Side chains at the interface between a nanobody and RimM

The target is the ribosome maturation factor RimM from Actinomycetes, possibly a single domain of it: MFIVDTADLPTIDDPDEFYDHELEGMRVITVDGTAVGVVREVLHTAAGELLSVKADPDGREVLVPFVSAIVTSVSRETSTVCIDPPDGLLNLDQV

The starting binder is a nanobody of 113 residues: DVQLQASGGGSVQAGGSLRLSCVASQNVDSFIAIGWYRQVPGSQRERVALILLGLPLYAGSVEGRFTISRDNAKNSIYLQMNNLKPEDSAVYYCRALYYSDYWGQGTQVTVSS

Co-folded model of the target and the binder:
Amino acid sequence: MFIVDTADLPTIDDPDEFYDHELEGMRVITVDGTAVGVVREVLHTAAGELLSVKADPDGREVLVPFVSAIVTSVSRETSTVCIDPPDGLLNLDQV
Amino acid sequence: DVQLQASGGGSVQAGGSLRLSCVASQNVDSFIAIGWYRQVPGSQRERVALILLGLPLYAGSVEGRFTISRDNAKNSIYLQMNNLKPEDSAVYYCRALYYSDYWGQGTQVTVSS
Repeated sequence: MFIVDTADLPTIDDPDEFYDHELEGMRVITVDGTAVGVVREVLHTAAGELLSVKADPDGREVLVPFVSAIVTSVSRETSTVCIDPPDGLLNLDQV
Repeated sequence: DVQLQASGGGSVQAGGSLRLSCVASQNVDSFIAIGWYRQVPGSQRERVALILLGLPLYAGSVEGRFTISRDNAKNSIYLQMNNLKPEDSAVYYCRALYYSDYWGQGTQVTVSS
């Protein structure tokens, strides 16, 4: 994983090449265009990284695994994280 | 296809303990999430305890009383339920999130006052 911290660098679409501060504040959308929320912080666990997303409009926390199976793209140009979550991931509180 | 088999429900007096078990058809660390939900008639299934990429997430109403754990060698997760209250009475379901959303059969927990 490369750690890069400057506005002058080209856009990097590899999720392993982002600093926490670059991800914080990015908008999260699904591949079908559905808005999820805004990344509030990156949680570092023994099993990997989770994006803590403040969901629109209710402000609830949604935890999104920051892994290539779920995160399809990250764009600095649009400040957007695009995800293709398995069914149920965005609604873990109740079914 | 994922298969989940839950067991360990039963009747207990308030203040008592129960331990639920769920055996999966594959290693429990292979799931994005695995854990326990519960349902009372007329309500949605609510998260009780869930392991999301190794991070345990508890409902506020059970935190400090319930503990989720796993045993990868046995393809199993457990829910240790201590200091049970009548409001904990429900059907408890094991859930795994992988490519799809998988549920086990329910196991009834009944807590008498």

The site on the target combines strand residues, including Leu50, Leu63 and Pro65, with loops around Thr45–Gly48, Val67–Ile70 and Pro86–Val95. The binder meets it with all three CDR loops and part of its framework. Numbering is sequential along each chain rather than by an antibody scheme, and residues belong to the binder unless assigned to the target.

All structures and outcomes here are computed, and none has been measured. Each step is compared with the reference, the best design so far.

Problem: Leu50 in CDR2 rests against target Leu92, and Leu97 in CDR3 against target Pro86 and Leu89. Where does Leu50→Ile with Leu97→Ile stand in predicted binding?

Solution: About level with the reference, which stays. Ile50 only grazes target Leu92, while Ile97 meets target Pro86, Gly88 and Leu92. Keeping the size and hydrophobicity probably makes the pair tolerable.

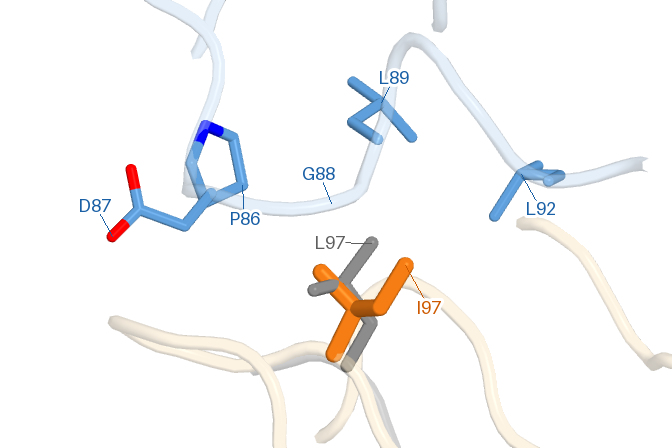
Leu97→Ile near target Pro86, Gly88 and Leu92, with the old side chain gray, the new one orange and target residues blue. The close-ups each come from a single predicted structure, whose polar contacts are dashed; only those that persist from model to model count as bonds in the text.

Problem: Ile32 in CDR1 contacts target Ile70 and Pro86, and Leu53 in CDR2 contacts target Leu50 and Pro65. Does modelled binding survive Ile32→Glu with Leu53→Thr intact?

Solution: No, it weakens greatly, and no reliable complex emerges. A charge and a short polar side chain plausibly both suit these nonpolar surfaces poorly.

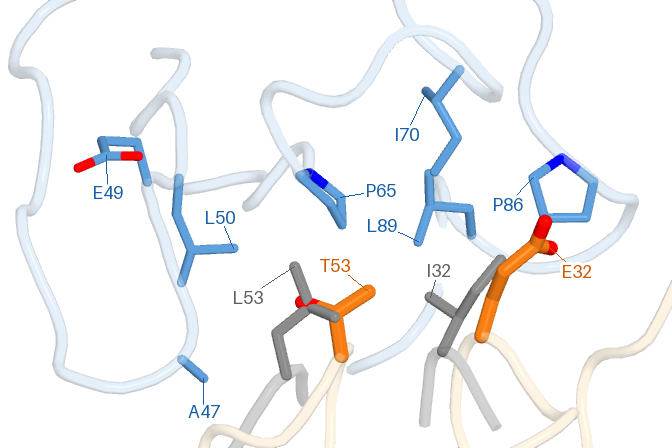
Ile32→Glu and Leu53→Thr near target Leu50, Pro65, Ile70 and Pro86.

Problem: Leu52 in CDR2 sits among target Leu50, Leu63 and Leu92, while Asp101 in CDR3 brushes target Asp87. Before I order Leu52→Phe with Asp101→Arg, does it hurt?

Solution: Yes, predicted binding suffers badly, and the binder's placement becomes uncertain. A rigid ring may not fit the leucine cluster, though the charge reversal could also matter.

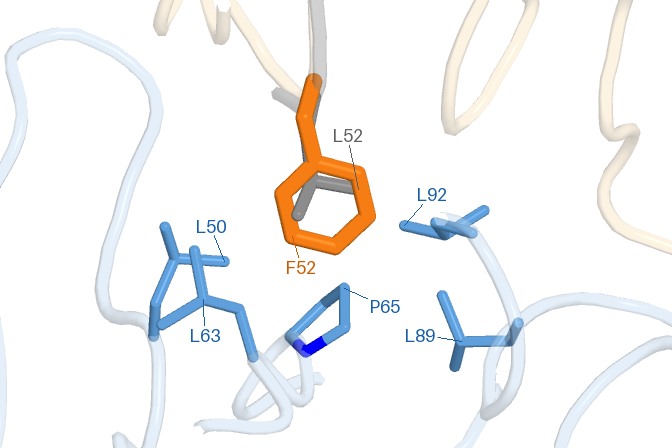
Leu52→Phe, overlaid on the reference pose, near target Leu50, Leu63 and Leu92.

Problem: Arg95 in CDR3 lightly touches target Gly88, Asn91, Leu92 and Val95, and Leu97 lies on target Pro86 and Leu89. What does Arg95→Thr with Leu97→Val do?

Solution: It severely impairs predicted binding, leaving no dependable pose. Both side chains shorten and may no longer reach the target loop.

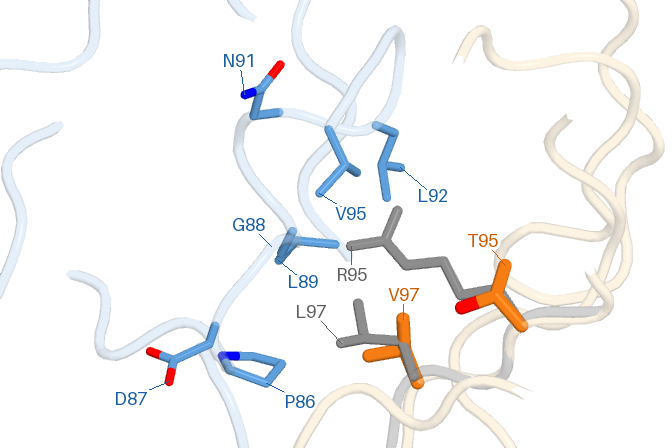
Arg95→Thr and Leu97→Val, overlaid on the reference pose, near target Pro86, Leu89 and Leu92.

Problem: Leu97 contacts target Pro86 and Leu89, while Tyr99 in CDR3 just skims that proline. Where does Leu97→Met with Tyr99→Ser stand?

Solution: Ahead in the prediction, so both substitutions enter the reference. Met97 lies against target Gly88, Leu89 and Leu92, and Ser99 remains marginal. Flexible methionine may follow this loop better, although the credit cannot be divided.

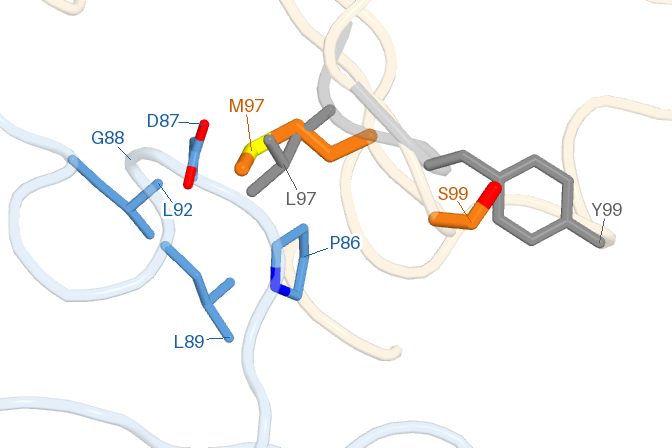
Leu97→Met and Tyr99→Ser near target Pro86, Gly88, Leu89 and Leu92.

Problem: Leu53 now has a backbone hydrogen bond with target Thr45 and contacts target Ala47, Gly48, Leu50, Pro65 and Val67. Leu55, also in CDR2, touches target Leu50. Does binding survive Leu53→Pro with Leu55→Asn?

Solution: No, it is predicted to weaken sharply, with no convincing complex. Proline lacks a backbone NH and may distort the loop, while asparagine gives up nonpolar surface.

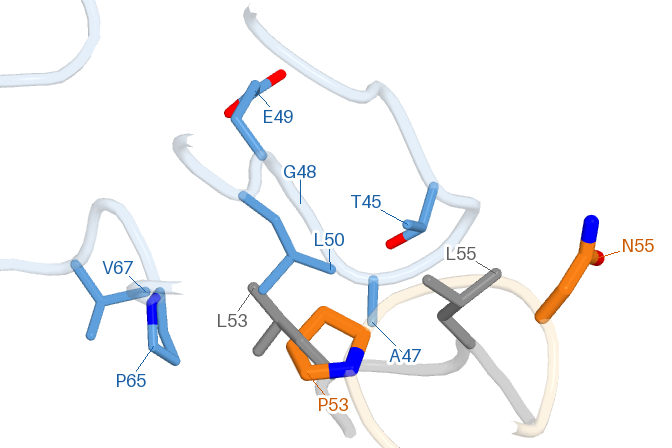
Leu53→Pro and Leu55→Asn, overlaid on the reference pose, near target Thr45, Leu50 and Pro65.

Problem: Leu50 rests on target Leu92, and Ser99 grazes target Pro86. Would Leu50→Tyr with Ser99→Leu hurt?

Solution: Yes, computed binding suffers heavily. Both positions keep their partners, but framework Arg45 and Arg47 lose their backbone hydrogen bonds with target Val95 and Asp93, respectively. The larger ring may dislodge the target's tail.

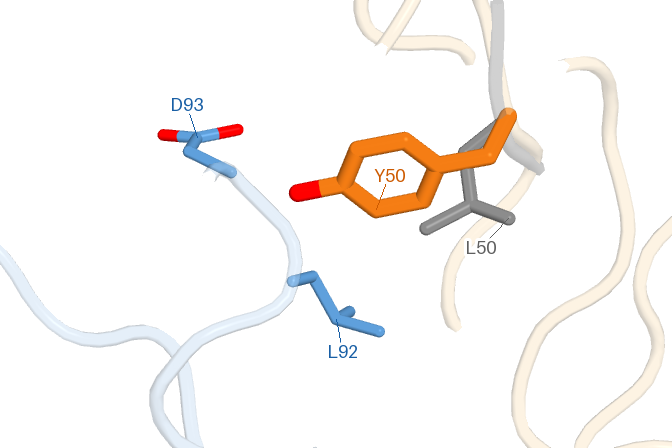
Leu50→Tyr near target Leu92 and Asp93.

Problem: Leu53 spans the target's Thr45–Gly48 loop and its Leu50, Pro65 and Val67, and Asp101 skims target Asp87. What does Leu53→Ile with Asp101→His do?

Solution: It impairs predicted binding. His101 gains a hydrogen bond to the backbone of target Asp87, but Ile53 loses target Ala47 and Val67. Branching close to the backbone may fit poorly here.

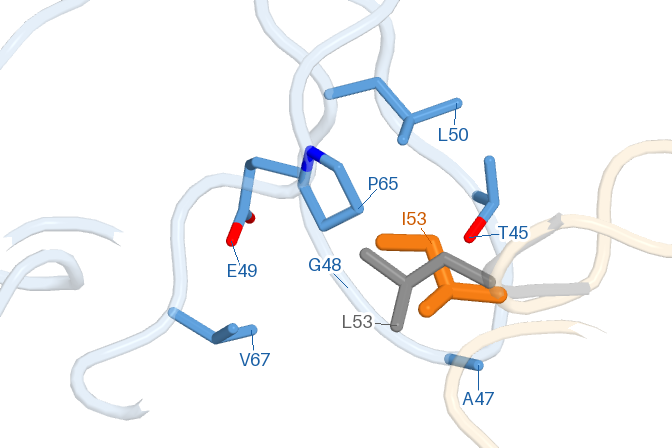
Leu53→Ile near target Thr45, Ala47, Leu50, Pro65 and Val67.

Problem: Leu50 contacts target Leu92, and Gly54 in CDR2 lies just beside target Ala47. Where does Leu50→Tyr with Gly54→Trp stand?

Solution: Far behind in the model, without a trustworthy pose. Tyr50 again accompanies a large loss, and tryptophan may crowd the target loop.

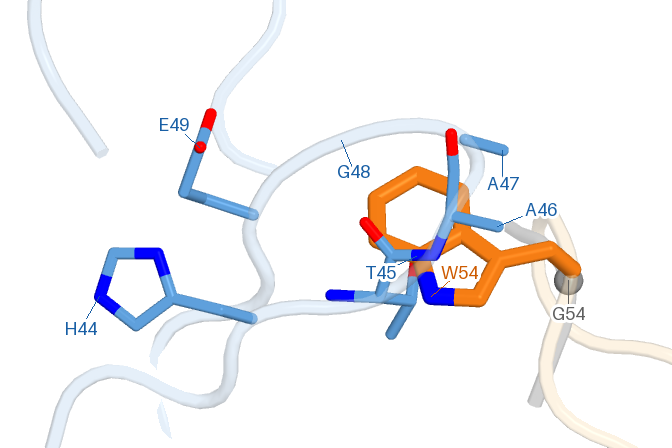
Gly54→Trp, overlaid on the reference pose, near target Thr45, Ala47 and Gly48.

Problem: Leu52 nestles among target Leu50, Leu63 and Leu92, while Arg95 brushes target Asp87, Gly88, Leu92 and Val95. Does binding survive Leu52→Tyr with Arg95→Val?

Solution: No, predicted binding falls steeply, and the binder finds no settled position. A ring at 52 and a short residue at 95 have each appeared in an earlier loss, so either could be responsible.

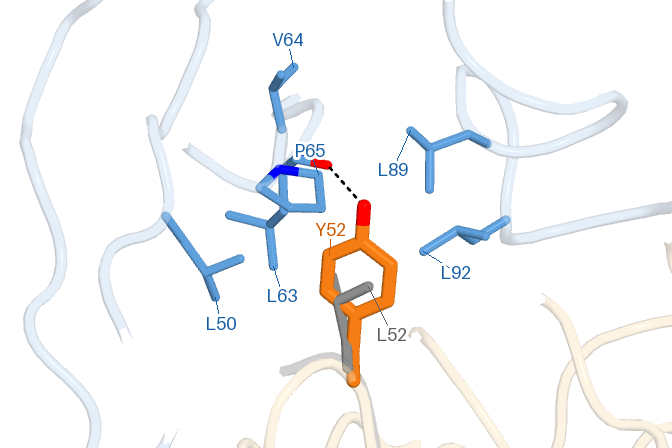
Leu52→Tyr, overlaid on the reference pose, near target Leu50, Leu63 and Leu92.

Problem: Leu53 lies between the target's Thr45–Gly48 loop and its Pro65, and Tyr98 in CDR3 grazes target Pro86. Before I order Leu53→Tyr with Tyr98→Lys, does it hurt?

Solution: No, it is predicted to help, and both are carried forward. Tyr53 keeps leucine's contacts, reaches target Glu49 and adds a hydrogen bond to the backbone of target Ala47. Lys98 stays peripheral, so the polar ring is the likelier contributor.

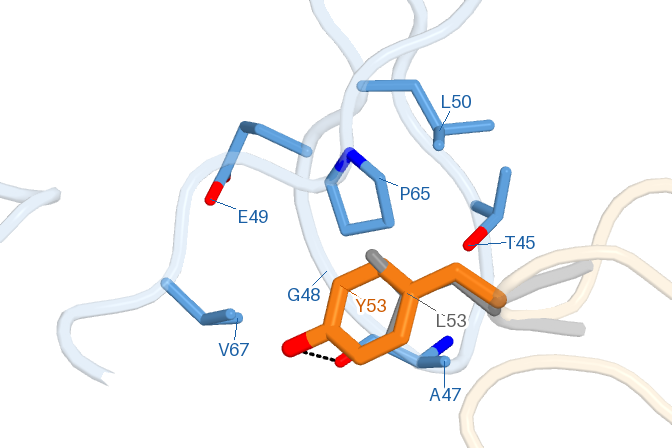
Leu53→Tyr near target Thr45, Ala47, Glu49 and Pro65.

Problem: Tyr53 hydrogen-bonds with target Thr45 and Ala47, and Leu57 in CDR2 touches target Leu63. What does Tyr53→Trp with Leu57→Trp do?

Solution: It impairs modelled binding. Trp53 loses the bond to target Ala47 and the contact with target Glu49. Trp57 reaches target Leu92, but Leu52 parts from target Leu50, suggesting that the added bulk disturbs the fit.

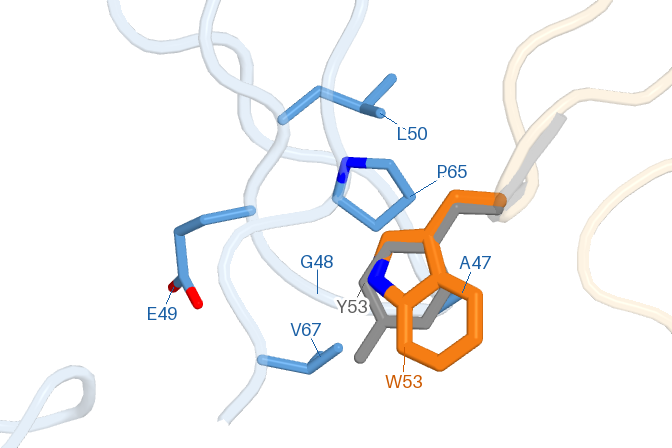
Tyr53→Trp near target Ala47, Glu49, Leu50 and Pro65.

Problem: Leu52 bridges target Leu50, Leu63 and Leu92, and Ser99 skims target Pro86. Where does Leu52→Val with Ser99→Asp stand?

Solution: Far behind in predicted binding. Val52 retains only target Leu63, and Asp99 has no stable partner. Valine seems too short, and the nearby target Asp87 might repel aspartate.

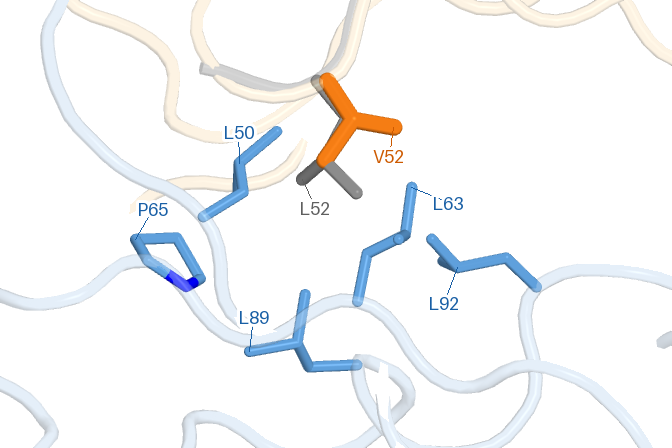
Leu52→Val near target Leu50, Leu63 and Leu92.

Problem: Leu50 sits on target Leu92, and Gly54 brushes target Thr45 and Ala47. Does binding survive Leu50→Phe with Gly54→Arg?

Solution: No, it weakens greatly in the model, and the binder shifts. Phe50 has no lasting contact, Arg54 only grazes target Ala47, and Arg45 loses its backbone bond with target Val95. Both positions may lack room for larger residues.

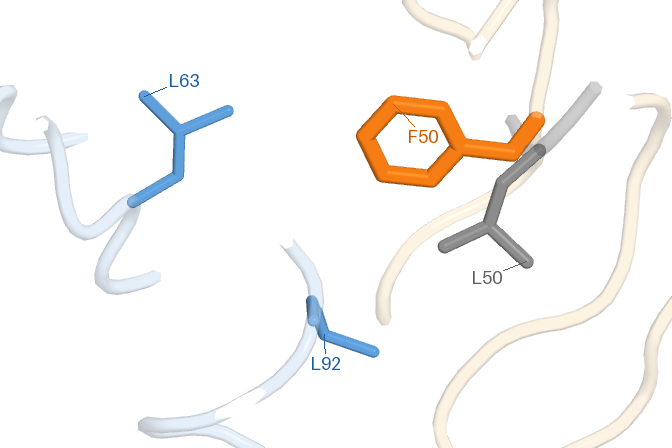
Leu50→Phe near target Leu63 and Leu92.

Problem: Tyr53 hydrogen-bonds with target Thr45 and Ala47, while Lys98 lightly touches target Pro86. Would Tyr53→His with Lys98→Arg hurt?

Solution: No, it helps predicted binding, and this becomes the reference. His53 keeps the backbone bond with target Thr45 and bonds to the backbone of target Glu49 instead of Ala47. Leu52 gains target Pro65, and Arg98 remains marginal. The compact polar ring may sit more snugly, though its effect is not isolated.

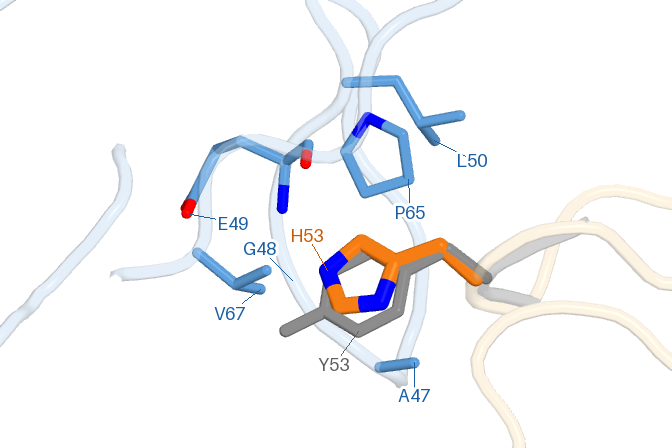
Tyr53→His near target Ala47, Glu49, Leu50 and Pro65.

Problem: Gly54 is close to target Thr45 and Ala47, and Ser99 to target Pro86. What does Gly54→Lys with Ser99→Ile do?

Solution: It strongly impairs computed binding. Ile99 makes only glancing contacts. Lys54 presses on target Ala47, while His53 loses that contact and its bond with target Thr45. A side chain at 54 probably pushes the two loops apart.

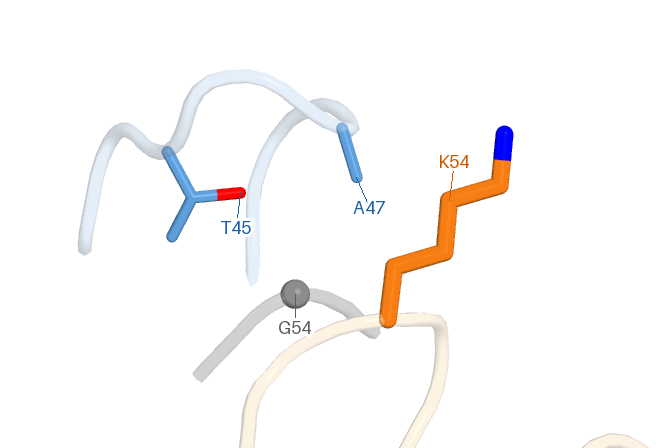
Gly54→Lys near target Thr45 and Ala47.

Problem: His53 hydrogen-bonds with target Thr45 and Glu49, and Leu57 touches target Leu63. Where does His53→Ile with Leu57→Phe stand?

Solution: Far behind in the prediction, with a shifted pose. Phe57 adds target Leu43 and Leu50, but Ile53 loses both bonds and meets only target Pro65 and Ile70. The extra nonpolar contact apparently cannot replace that anchoring.

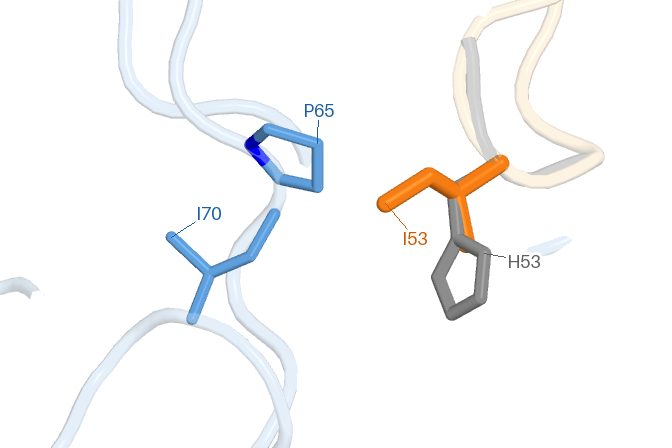
His53→Ile near target Pro65 and Ile70, with the reference overlaid on the new pose.

The best design carries Leu53→His, Leu97→Met, Tyr98→Arg and Tyr99→Ser. It is predicted to bind far better than the start, with a confidently modelled interface: DVQLQASGGGSVQAGGSLRLSCVASQNVDSFIAIGWYRQVPGSQRERVALILHGLPLYAGSVEGRFTISRDNAKNSIYLQMNNLKPEDSAVYYCRAMRSSDYWGQGTQVTVSS

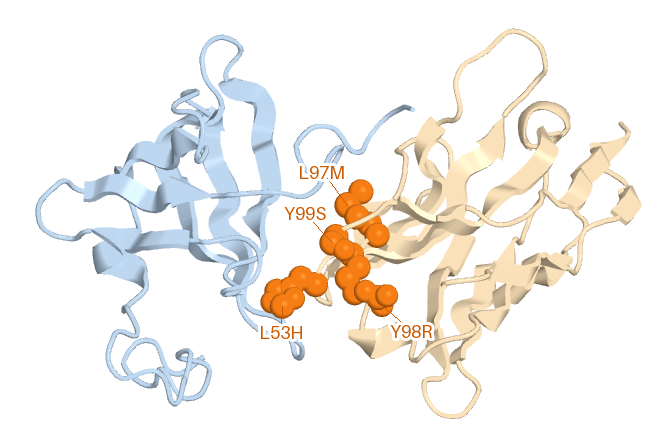
The final complex, with the target pale blue, the binder pale orange and the changed side chains as orange spheres.

Because substitutions come in pairs, preferences at single positions are inferences. The predictions favor an aliphatic center: Leu52 among target Leu50, Leu63 and Leu92, flanked by Leu50 and Leu57, with Ile32 on target Pro65 and Ile70. At 53 they favor a polar ring, histidine or tyrosine, that can hydrogen-bond to the target's backbone, with glycine beside it. Flexible Met97 suits target Pro86, Leu89 and Leu92. Arg98 and Ser99 accompany gains, but their slight contacts do not explain why.

The predictions also favor preserving the framework's hold on the target's tail: Tyr37 bonds to target Leu92, Arg45 to target Val95, and Arg47 to target Asp93, with which it also forms a salt bridge. They disfavor rings at 50, 52 and 57, shortening 52 or 95, bulky residues at 54, and isoleucine, threonine or proline at 53.